The target is the plasmid stabilization system protein ParE from Hyphomicrobiales. Its site is a largely helical surface where arginines lie among hydrophobic side chains.

Target sequence: MTKFTPTAAAFIRKERSYLIGNSRAAARRFVEDIGSVVRMLNEYPQAGAELDLLKGTPLQGVRRWVKGNYTFDYELDAEGEAVVILVRHHAQDDPFLTYEPDDNEDCDP

Starting antibody Fv: VH: QVQLQQSGAELVRPGTSVKVSCKASGYTFTDHDMEWIKQRPGQGLEWIGVISPLLGLANYNEKFRVKATLTADKSSSTAYMQLSSLTSDDSAVYFCAREDADYWGQGTLVTVSA VL: DIVMTQAAPSVPVTPGESVSISCRSSKSLDNGDGSHSLFWFLQRPGQSPQVLIYRASIRFSGVPDRFSGSGSGTAFTLRISRVEAEDVGVYYCMQNLHAPLTFGSGTRLEIK

Here is the predicted structure of the unmutated complex.
């Protein structure tokens, strides 16, 4: 069963609150799109493309799926099930484009 | 035949809490959000908020953000609304309604009486 | 918040006649594509509200064709032709463009 990290869930809550305040129709589409992605990832967790730019980093194996105006980045857990780690709107910057891998989190600049 | 069956009338004292249930049938519960609406006797309709059963996420009218808590249980196809710190102003009929208010529950009368 | 105004608190009507009920919004209800997020409901005595019209002009399934909605922007009208006794109740407009959803104060249809 597809899961969402606290970070991904927080984005979904914030985005839905924004959409409801601006367009109930867009908010409904957003919920439908998330539902579609969850159903797809439950059946085909390996369908998303692996992100080449993360190869050789601690984030290697992160996969990407696009639905509507949103990108869903996820990884597979030990059971092979999808765990969505990031959801973003296409108008927002891709955080992985500025990712600088670090071997030790305690030394993070 | 979409049906929304709400729990029965409640008579409660000020300062307590109450939890109203809304059991959905006739459709896939997670396919539609659920609205909650307040109607005071002889008065109009106020939107309390919406719960997405699929996402487990609620959004509230700011007026009710502290008063109401919306939840959903996928396994029983049931939405819940809890009202806290009840006062006489909370005495009303409360409705659940499927997304876009196309189907409504029968309403739950909540009476807050000293 | 979008304020929905129904100026008439009641409208008397003789059975068989036609009546119009007005609703205004404080902001345009156009979704940006010409569709309008305006709904009409009827609440009969002792019952839950039931939807009559959505998108300002589209009848909900099972609603008789003597109910019709019109309007655009900020001004909307529900027309009831050949009023019947079962049409008695309170009519509400509602906007579903922006949260919070907001309702008009209602217009009571009274026979005679």
């Amino acid at each position: 069963m597809t899961k969402f990290t606290p970070t991904a869930a927080a984005f979904i809550r914030k985005e839905r609150s924004y959409l409801i305040g601006n367009s109930r129709a867009a908010a409904r589409r957003f919920v439908e799109d998330i539902g579609s992605v969850v159903r797809m990832l439950n059946e085909y967790p390996q369908a998303g493309a692996e992100l080449d730019l993360l190869k050789g980093t601690p984030l290697q194996g992160v996969r990407r799926w696009v639905k509507g105006n949103y990108t869903f980045d996820y990884e597979l857990d030990a059971e092979g099930e999808a765990v969505v780690i990031l959801v973003r709107h296409h108008a927002q910057d891709d955080p992985f484009l500025t990712y600088e891998p670090d071997d030790n989190e305690d030394c993070d600049p | 035949q979409v049906q929304l069956q709400q729990s029965g009338a409640e008579l409660v004292r000020p300062g307590t809490s109450v939890k109203v249930s809304c059991k959905a049938s006739g459709y896939t519960f997670t396919d539609h959000d659920m609205e909650w609406i307040k109607q005071r006797p002889g008065q109009g309709l106020e939107w309390i908020g919406v719960i997405s059963p699929l996402l487990g996420l609620a959004n509230y009218n700011e007026k009710f953000r502290v008063k109401a808590t919306l939840t959903a249980d996928k396994s029983s196809s049931t939405a819940y609304m809890q009202l806290s710190s009840l006062t006489s102003d909370d005495s009303a009929v409360y409705f659940c309604a499927r997304e876009d208010a196309d189907y409504w529950g029968q309403g739950t009368l909540v009476t807050v009486s000293a | 918040d979008i304020v929905m105004t129904q100026a008439a608190p009641s409208v008397p009507v003789t059975p068989g006649e036609s009546v119009s009920i007005s609703c205004r919004s404080s902001k345009s209800l156009d979704n940006g594509d010409g569709s309008h997020s305006l709904f009409w409901f009827l609440q009969r005595p002792g019952q839950s509200p039931q939807v009559l019209i959505y998108r300002a002009s589209i009848r909900f399934s099972g609603v008789p064709d003597r109910f019709s909605g019109s309007g655009s922007g900020t001004a909307f009208t529900l027309r009831i032709s050949r009023v019947e006794a079962e049409d008695v109740g309170v009519y509400y407009c509602m906007q579903n463009l922006h949260a919070p959803l907001t309702f008009g104060s209602g217009t009571r249809l009274e026979i005679k």

The prefixes H: and L: mark the binder's heavy and light chains, each numbered sequentially, and residues without a prefix belong to the target. Each mutant is made from the current lead, the best design so far, and compared with it. The structures are computed rather than measured, so every effect on binding is a prediction.

## Mutant 1

Problem: What is the effect of isoleucine in place of H:Val50, in CDR-H2?

Solution: By the model, binding is about as likely as before, so valine stays. Valine lightly brushes Arg16 and Ile20, and isoleucine also reaches Arg24. The extra carbon seems to fit without adding any substantial contact.

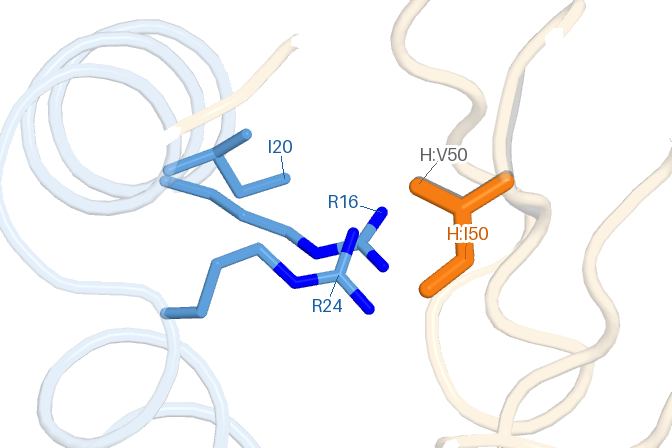
Isoleucine (orange) in place of H:Val50 (gray), with target residues Arg16, Ile20 and Arg24 in blue. In every panel, a dashed line is a polar contact in that particular model; a bond that most other predictions lack is treated as absent in the text.

## Mutant 2

Problem: How does arginine fare in place of H:Ser52, in CDR-H2?

Solution: The mutant is far less likely to bind, by the model, and is dropped. Serine makes only glancing contact with Arg16 and Val31, and the arginine version yields no reliable structure of the complex. A long, positive side chain may be both crowded here and repelled by Arg16.

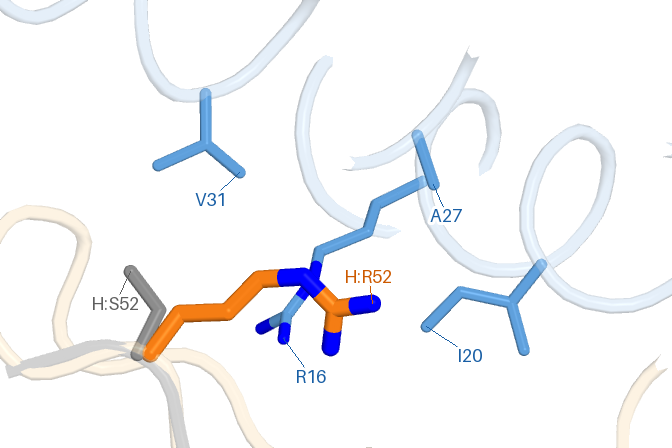
Arginine in place of H:Ser52, laid onto the earlier design's pose, with target Arg16, Ile20, Ala27 and Val31.

## Mutant 3

Problem: What happens with tryptophan in place of L:Leu101, in CDR-L3?

Solution: The model makes binding much less likely, and leucine is kept. Leucine rests against Arg24, whereas the mutant cannot be placed on the target with confidence. Since H:Glu35 and L:Asn96 also meet Arg24, there is plausibly too little room for a double ring.

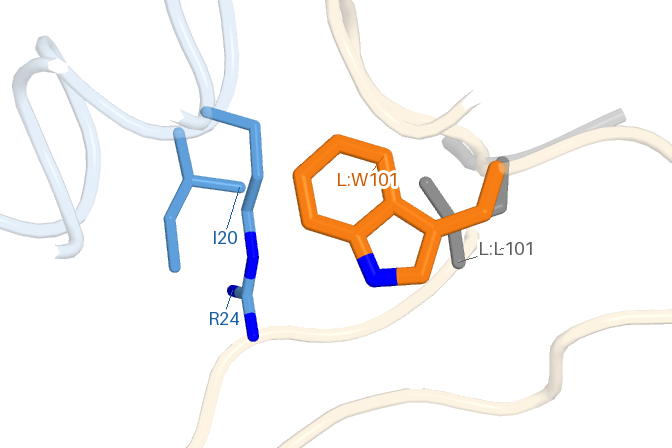
Tryptophan in place of L:Leu101, with target Ile20 and Arg24.

## Mutant 4

Problem: What does aspartate do in place of L:Asn31, in CDR-L1?

Solution: This mutant is more likely to bind, by the model, and becomes the current lead. Both side chains only graze Ala25, so the contacts do not explain the gain. A negative charge added with little change in shape may help through longer-range attraction to the arginine-rich site.

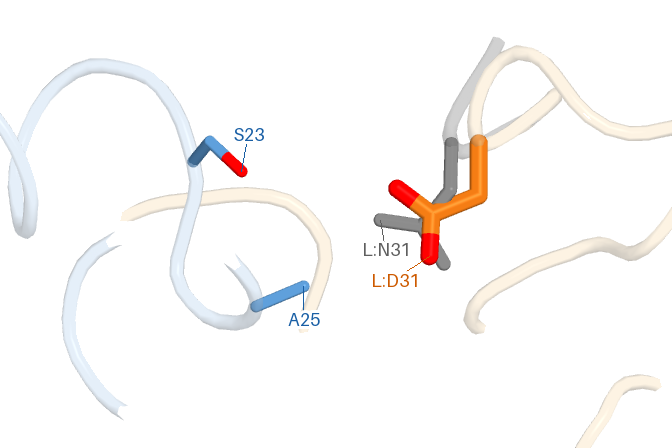
Aspartate in place of L:Asn31, with target Ser23 and Ala25.

## Mutant 5

Problem: What comes of methionine in place of H:Val50, together with glycine in place of L:Asn96 in CDR-L3?

Solution: Binding is predicted to be far less likely, and neither edit is kept. Methionine settles against Ile20, which valine only brushed. Glycine hydrogen-bonds to Arg24 through the backbone but lacks asparagine's packing against it.

Elsewhere, H:Asp100 gains a salt bridge to Arg24, H:Asn59 presses against Ser17 and L:His98 bonds to the Gly21 backbone, while H:Leu54 loses Val31 and H:Asn59 loses its hydrogen bond to Arg16. The losses may outweigh the gains, but neither edit can be blamed alone.

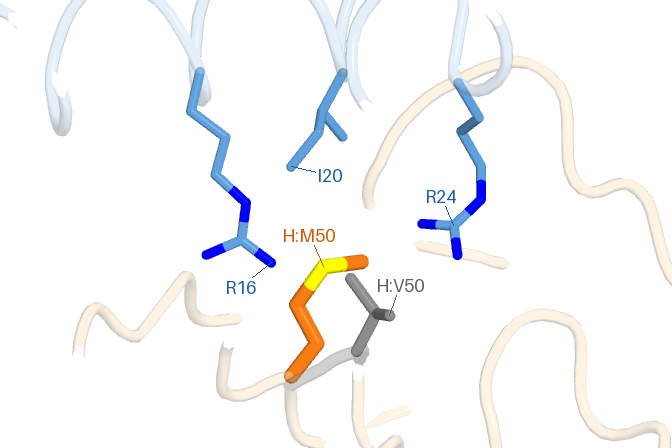
Methionine in place of H:Val50, with target Arg16, Ile20 and Arg24.

## Mutant 6

Problem: What about aspartate in place of H:Val50, with tyrosine in place of L:Leu97 in CDR-L3?

Solution: The pair is much less likely to bind, by the model, and is discarded. In the current lead, H:Val50 skims Arg16, Ile20 and Arg24, and L:Leu97 makes a backbone-to-backbone hydrogen bond with Arg24. The mutant gives no dependable complex. Burying a charge beside Ile20 could be costly, or tyrosine could disturb the loop; the two effects are not separated.

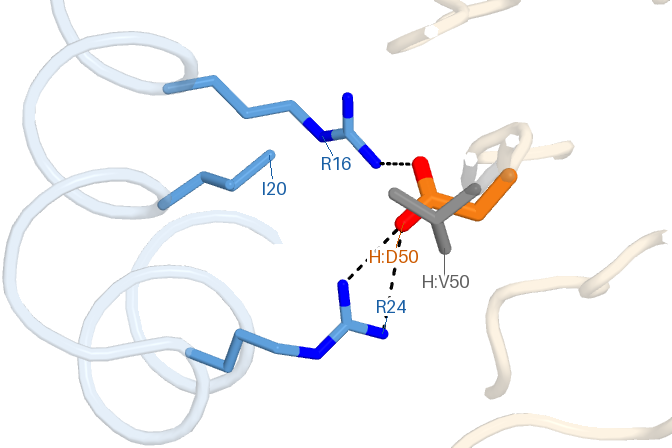
Aspartate in place of H:Val50, with target Arg16, Ile20 and Arg24.

## Mutant 7

Problem: How does the design respond to leucine in place of H:Ile51, in CDR-H2?

Solution: Its modelled likelihood of binding is essentially unchanged, and the current lead stands. Either isomer makes only marginal contact with Arg16, which may be why the swap is tolerated. A salt bridge appears between H:Asp31 and Arg39 without evident benefit.

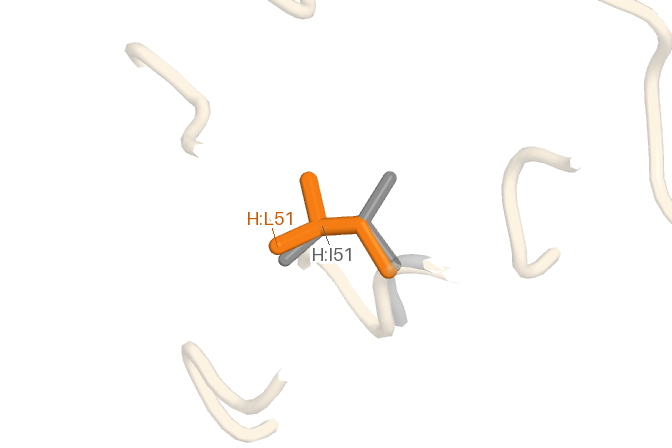
Leucine in place of H:Ile51, with no target residue close enough to be drawn.

## Mutant 8

Problem: What is the effect of glutamate in place of L:Asn96?

Solution: By the model, binding becomes far less likely, so asparagine stays. Glutamate still lies against Arg24 and trades asparagine's hydrogen bond for salt bridges to Arg24 and Arg28. However, H:Glu99 now sits near the like-charged Glu32, and H:Leu54 loses Val31. Both arginines already have acidic partners, and another may pull the interface out of alignment.

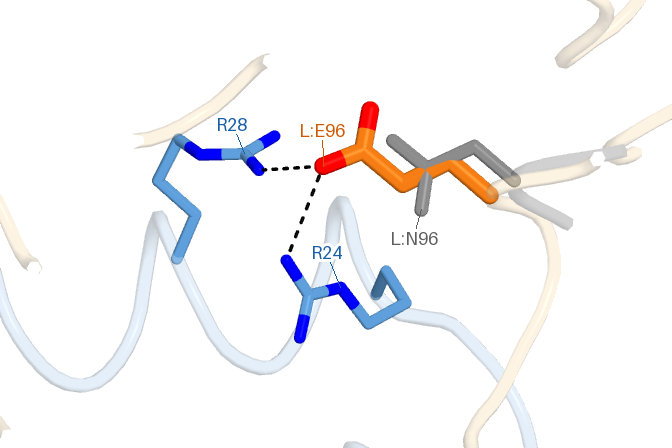
Glutamate in place of L:Asn96, with target Arg24 and Arg28.

## Mutant 9

Problem: What follows from valine in place of H:Leu57 in CDR-H2, plus tyrosine in place of L:Asn96?

Solution: The model finds this mutant much less likely to bind, and it is set aside. Valine keeps leucine's contacts with Arg13 and Arg16 and adds a backbone hydrogen bond to Arg16, but no longer reaches Ile12. Tyrosine loses the hydrogen bond to Arg24 and hardly meets it, although H:Asp100 gains a salt bridge there. Either loss could contribute.

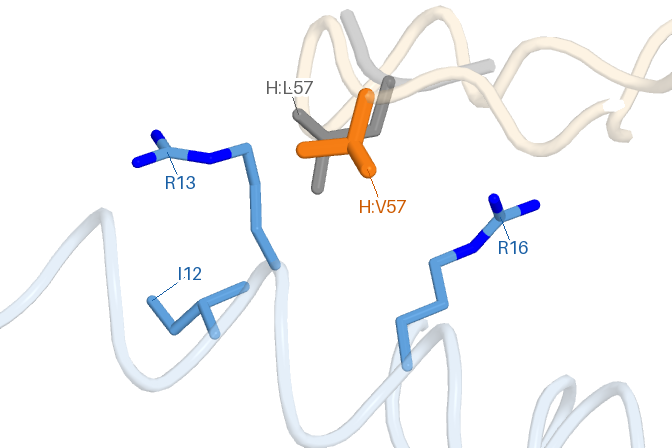
Valine in place of H:Leu57, with target Ile12, Arg13 and Arg16.

## Mutant 10

Problem: With L:Asp31 now present, how does tryptophan fare in place of L:Leu101?

Solution: Once again binding is far less likely, by the model, and leucine remains. Leucine's contact with Arg24 gives way to an uncertain complex, as in mutant 3. The edit in CDR-L1 apparently does nothing to relieve the suspected crowding.

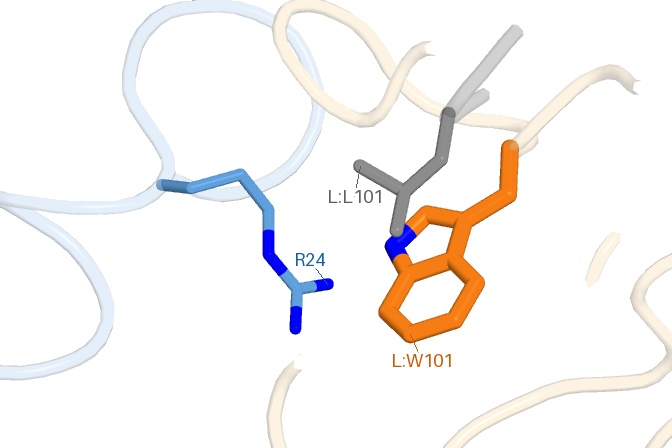
Tryptophan in place of L:Leu101, with target Arg24.

## Mutant 11

Problem: What does aspartate do in place of H:Ser52?

Solution: It leaves the design much less likely to bind in the model, and is not kept. Aspartate sits against Val31, which serine only grazed, and L:His98 gains a hydrogen bond to the Gly21 backbone. These contacts do not explain the drop. No salt bridge forms with nearby Arg16, so the cost may come from an unpaired charge on a hydrophobic surface.

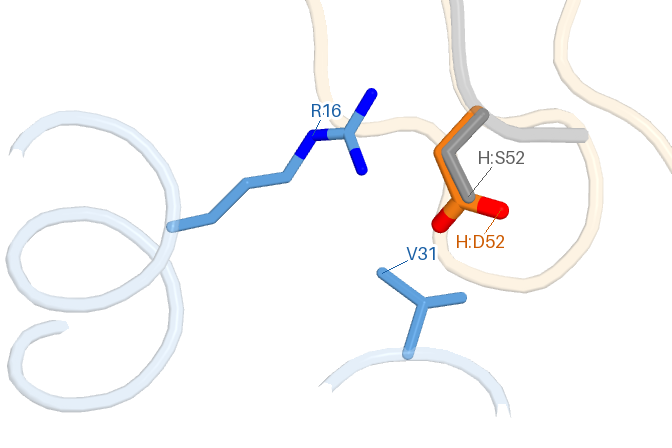
Aspartate in place of H:Ser52, with target Arg16 and Val31.

## Mutant 12

Problem: What happens with tryptophan in place of H:Asp33, in CDR-H1?

Solution: The predicted chance of binding falls sharply, so aspartate is retained. It forms a salt bridge with Arg16, and with tryptophan the model cannot settle on a bound arrangement. Losing that charge pair is a likely cause, perhaps compounded by the ring's bulk.

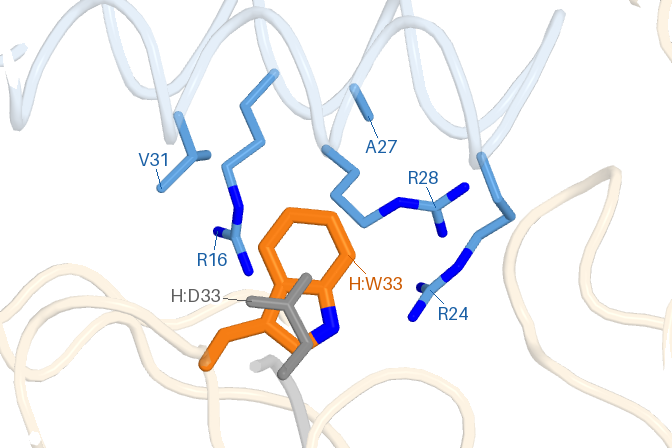
Tryptophan in place of H:Asp33, with target Arg16, Arg24, Ala27, Arg28 and Val31.

## Mutant 13

Problem: How does leucine fare in place of H:Asn59, in CDR-H2?

Solution: This mutant is far less likely to bind, by the model, and the current lead holds. Asparagine hydrogen-bonds to Arg16 and Ser17 while lying against Ile20; the leucine version has no trustworthy placement. Leucine is similar in size but its side chain cannot hydrogen-bond, which suggests that the amide matters.

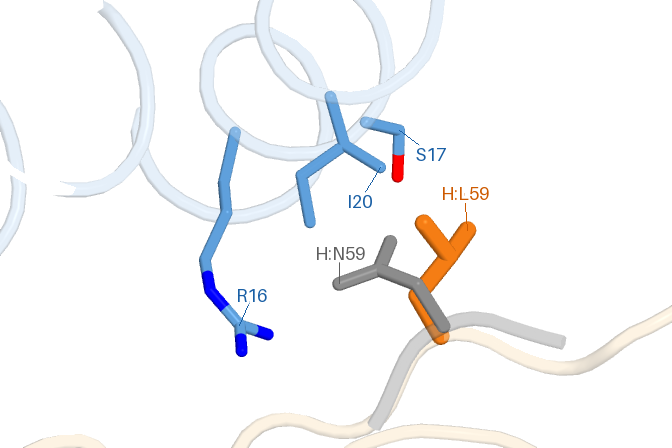
Leucine in place of H:Asn59, with target Arg16, Ser17 and Ile20.

## Mutant 14

Problem: What comes of leucine in place of H:Ile51, combined with lysine in place of L:Asn96?

Solution: The model rates binding much less likely, and both edits are dropped. The original residues brush Arg16 and hydrogen-bond to Arg24, respectively, but the new contacts are too uncertain to read. Because the leucine edit was neutral in mutant 7, lysine is the probable cause, perhaps through repulsion from Arg24 and Arg28.

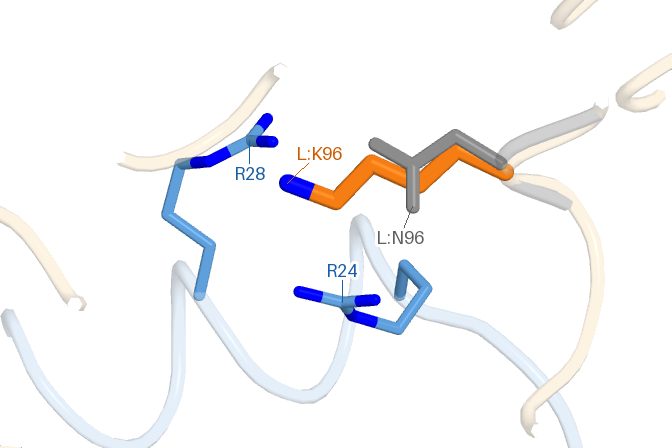
Lysine in place of L:Asn96, laid onto the earlier design's pose, with target Arg24 and Arg28.

## Mutant 15

Problem: What is the effect of arginine in place of L:His98, in CDR-L3?

Solution: Binding is more likely, by the model, and this mutant becomes the current lead, with L:Asp31 carried along. Arginine lies against Gly21 and Asn22 just as histidine did, so the contacts leave the gain unexplained. Both partners are uncharged, which may be why a positive side chain is acceptable here.

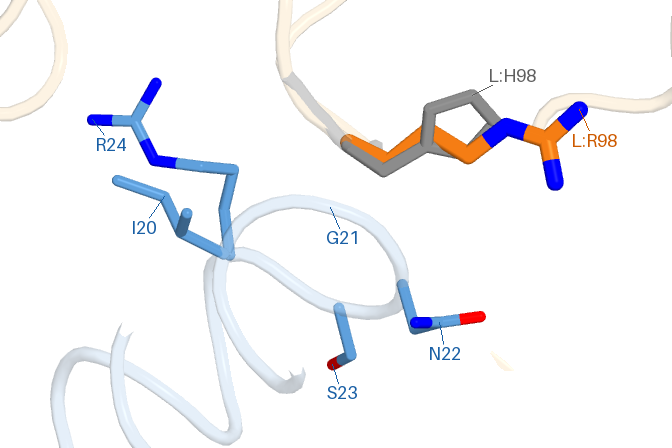
Arginine in place of L:His98, with target Ile20, Gly21, Asn22, Ser23 and Arg24.

## Mutant 16

Problem: What follows from asparagine in place of H:Ser52 and phenylalanine in place of H:Leu54, both in CDR-H2?

Solution: The model judges the pair more likely to bind, and both edits join the current lead. Asparagine fits against Val31, which serine only skimmed. Phenylalanine covers Ile34 and Gly35, where leucine covered Val31 and Gly35, and H:Asp33 gains a salt bridge to Arg24.

Together the edits may fill the hydrophobic patch better without putting a charge on it, as mutant 11 did. Neither is tested alone, so the credit cannot be divided.

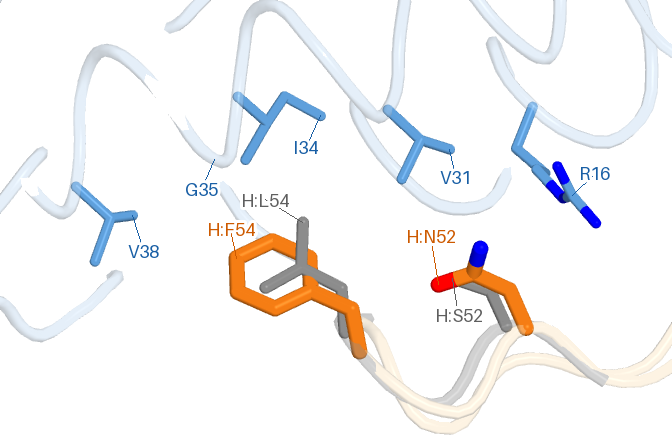
Phenylalanine in place of H:Leu54 and asparagine in place of H:Ser52, with target Arg16, Val31, Ile34, Gly35 and Val38.

## Mutant 17

Problem: What about threonine in place of H:Asp33, with glutamate in place of L:Asp31?

Solution: The mutant is far less likely to bind, by the model, and neither edit is adopted. In the current lead, H:Asp33 pairs with Arg16 and Arg24, while L:Asp31 only grazes Ala25. No convincing complex emerges for the mutant. Threonine cannot form salt bridges and is the stronger suspect, in line with mutant 12, but glutamate may contribute.

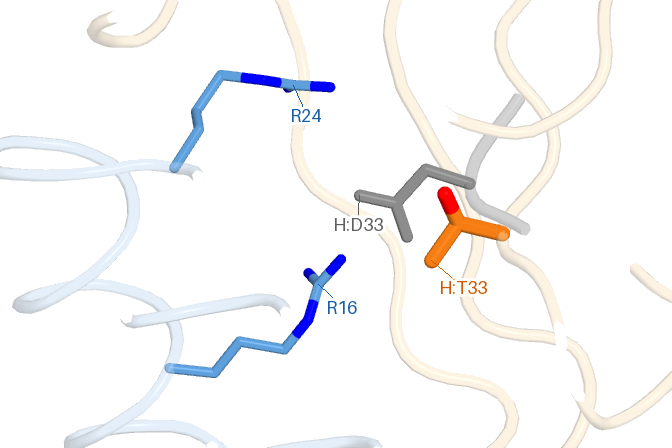
Threonine in place of H:Asp33, with target Arg16 and Arg24.

## What this target wants

The best design overall is mutant 16, which differs from the start by H:Asn52, H:Phe54, L:Asp31 and L:Arg98. By the model, it is far more likely to bind than the starting design, and its interface is predicted with confidence.

Final sequence: VH: QVQLQQSGAELVRPGTSVKVSCKASGYTFTDHDMEWIKQRPGQGLEWIGVINPFLGLANYNEKFRVKATLTADKSSSTAYMQLSSLTSDDSAVYFCAREDADYWGQGTLVTVSA VL: DIVMTQAAPSVPVTPGESVSISCRSSKSLDDGDGSHSLFWFLQRPGQSPQVLIYRASIRFSGVPDRFSGSGSGTAFTLRISRVEAEDVGVYYCMQNLRAPLTFGSGTRLEIK

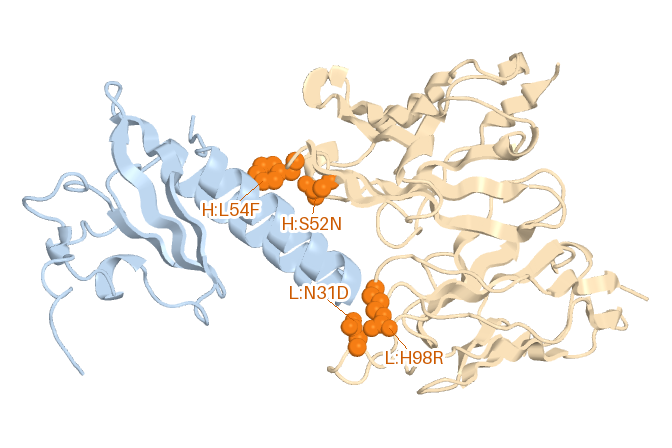
The whole final complex, with the target in pale blue, the binder in pale orange and the side chains that differ from the start as orange spheres.

The predictions favor well-placed acidic partners for the target's arginines: H:Asp33 for Arg16 and Arg24, H:Glu35 for Arg24, and H:Glu99 and H:Asp100 for Arg28. Beside these they favor neutral amides, with H:Asn59 bonding to Arg16 and Ser17, and L:Asn96 to Arg24. L:Leu101 supplies moderately sized packing against Arg24, while L:Leu97 and L:Ala99 hold Arg24 and Ile20 backbone to backbone.

Across Ile12, Val31, Ile34 and Gly35, the preferred cover is uncharged and mostly hydrophobic: H:Leu55 and the pairing of H:Asn52 with H:Phe54, with H:Leu57 alongside on Arg13. At the rim, the model prefers L:Asp31 near Ala25 and L:Arg98 against Gly21 and Asn22.

The predictions argue against charged replacements at H:52 or L:96, tryptophan at L:101, and giving up the acid at H:33 or the amide at H:59. Even on this arginine-rich surface, an extra acid can make predicted binding much less likely, so each charge has to suit its own position.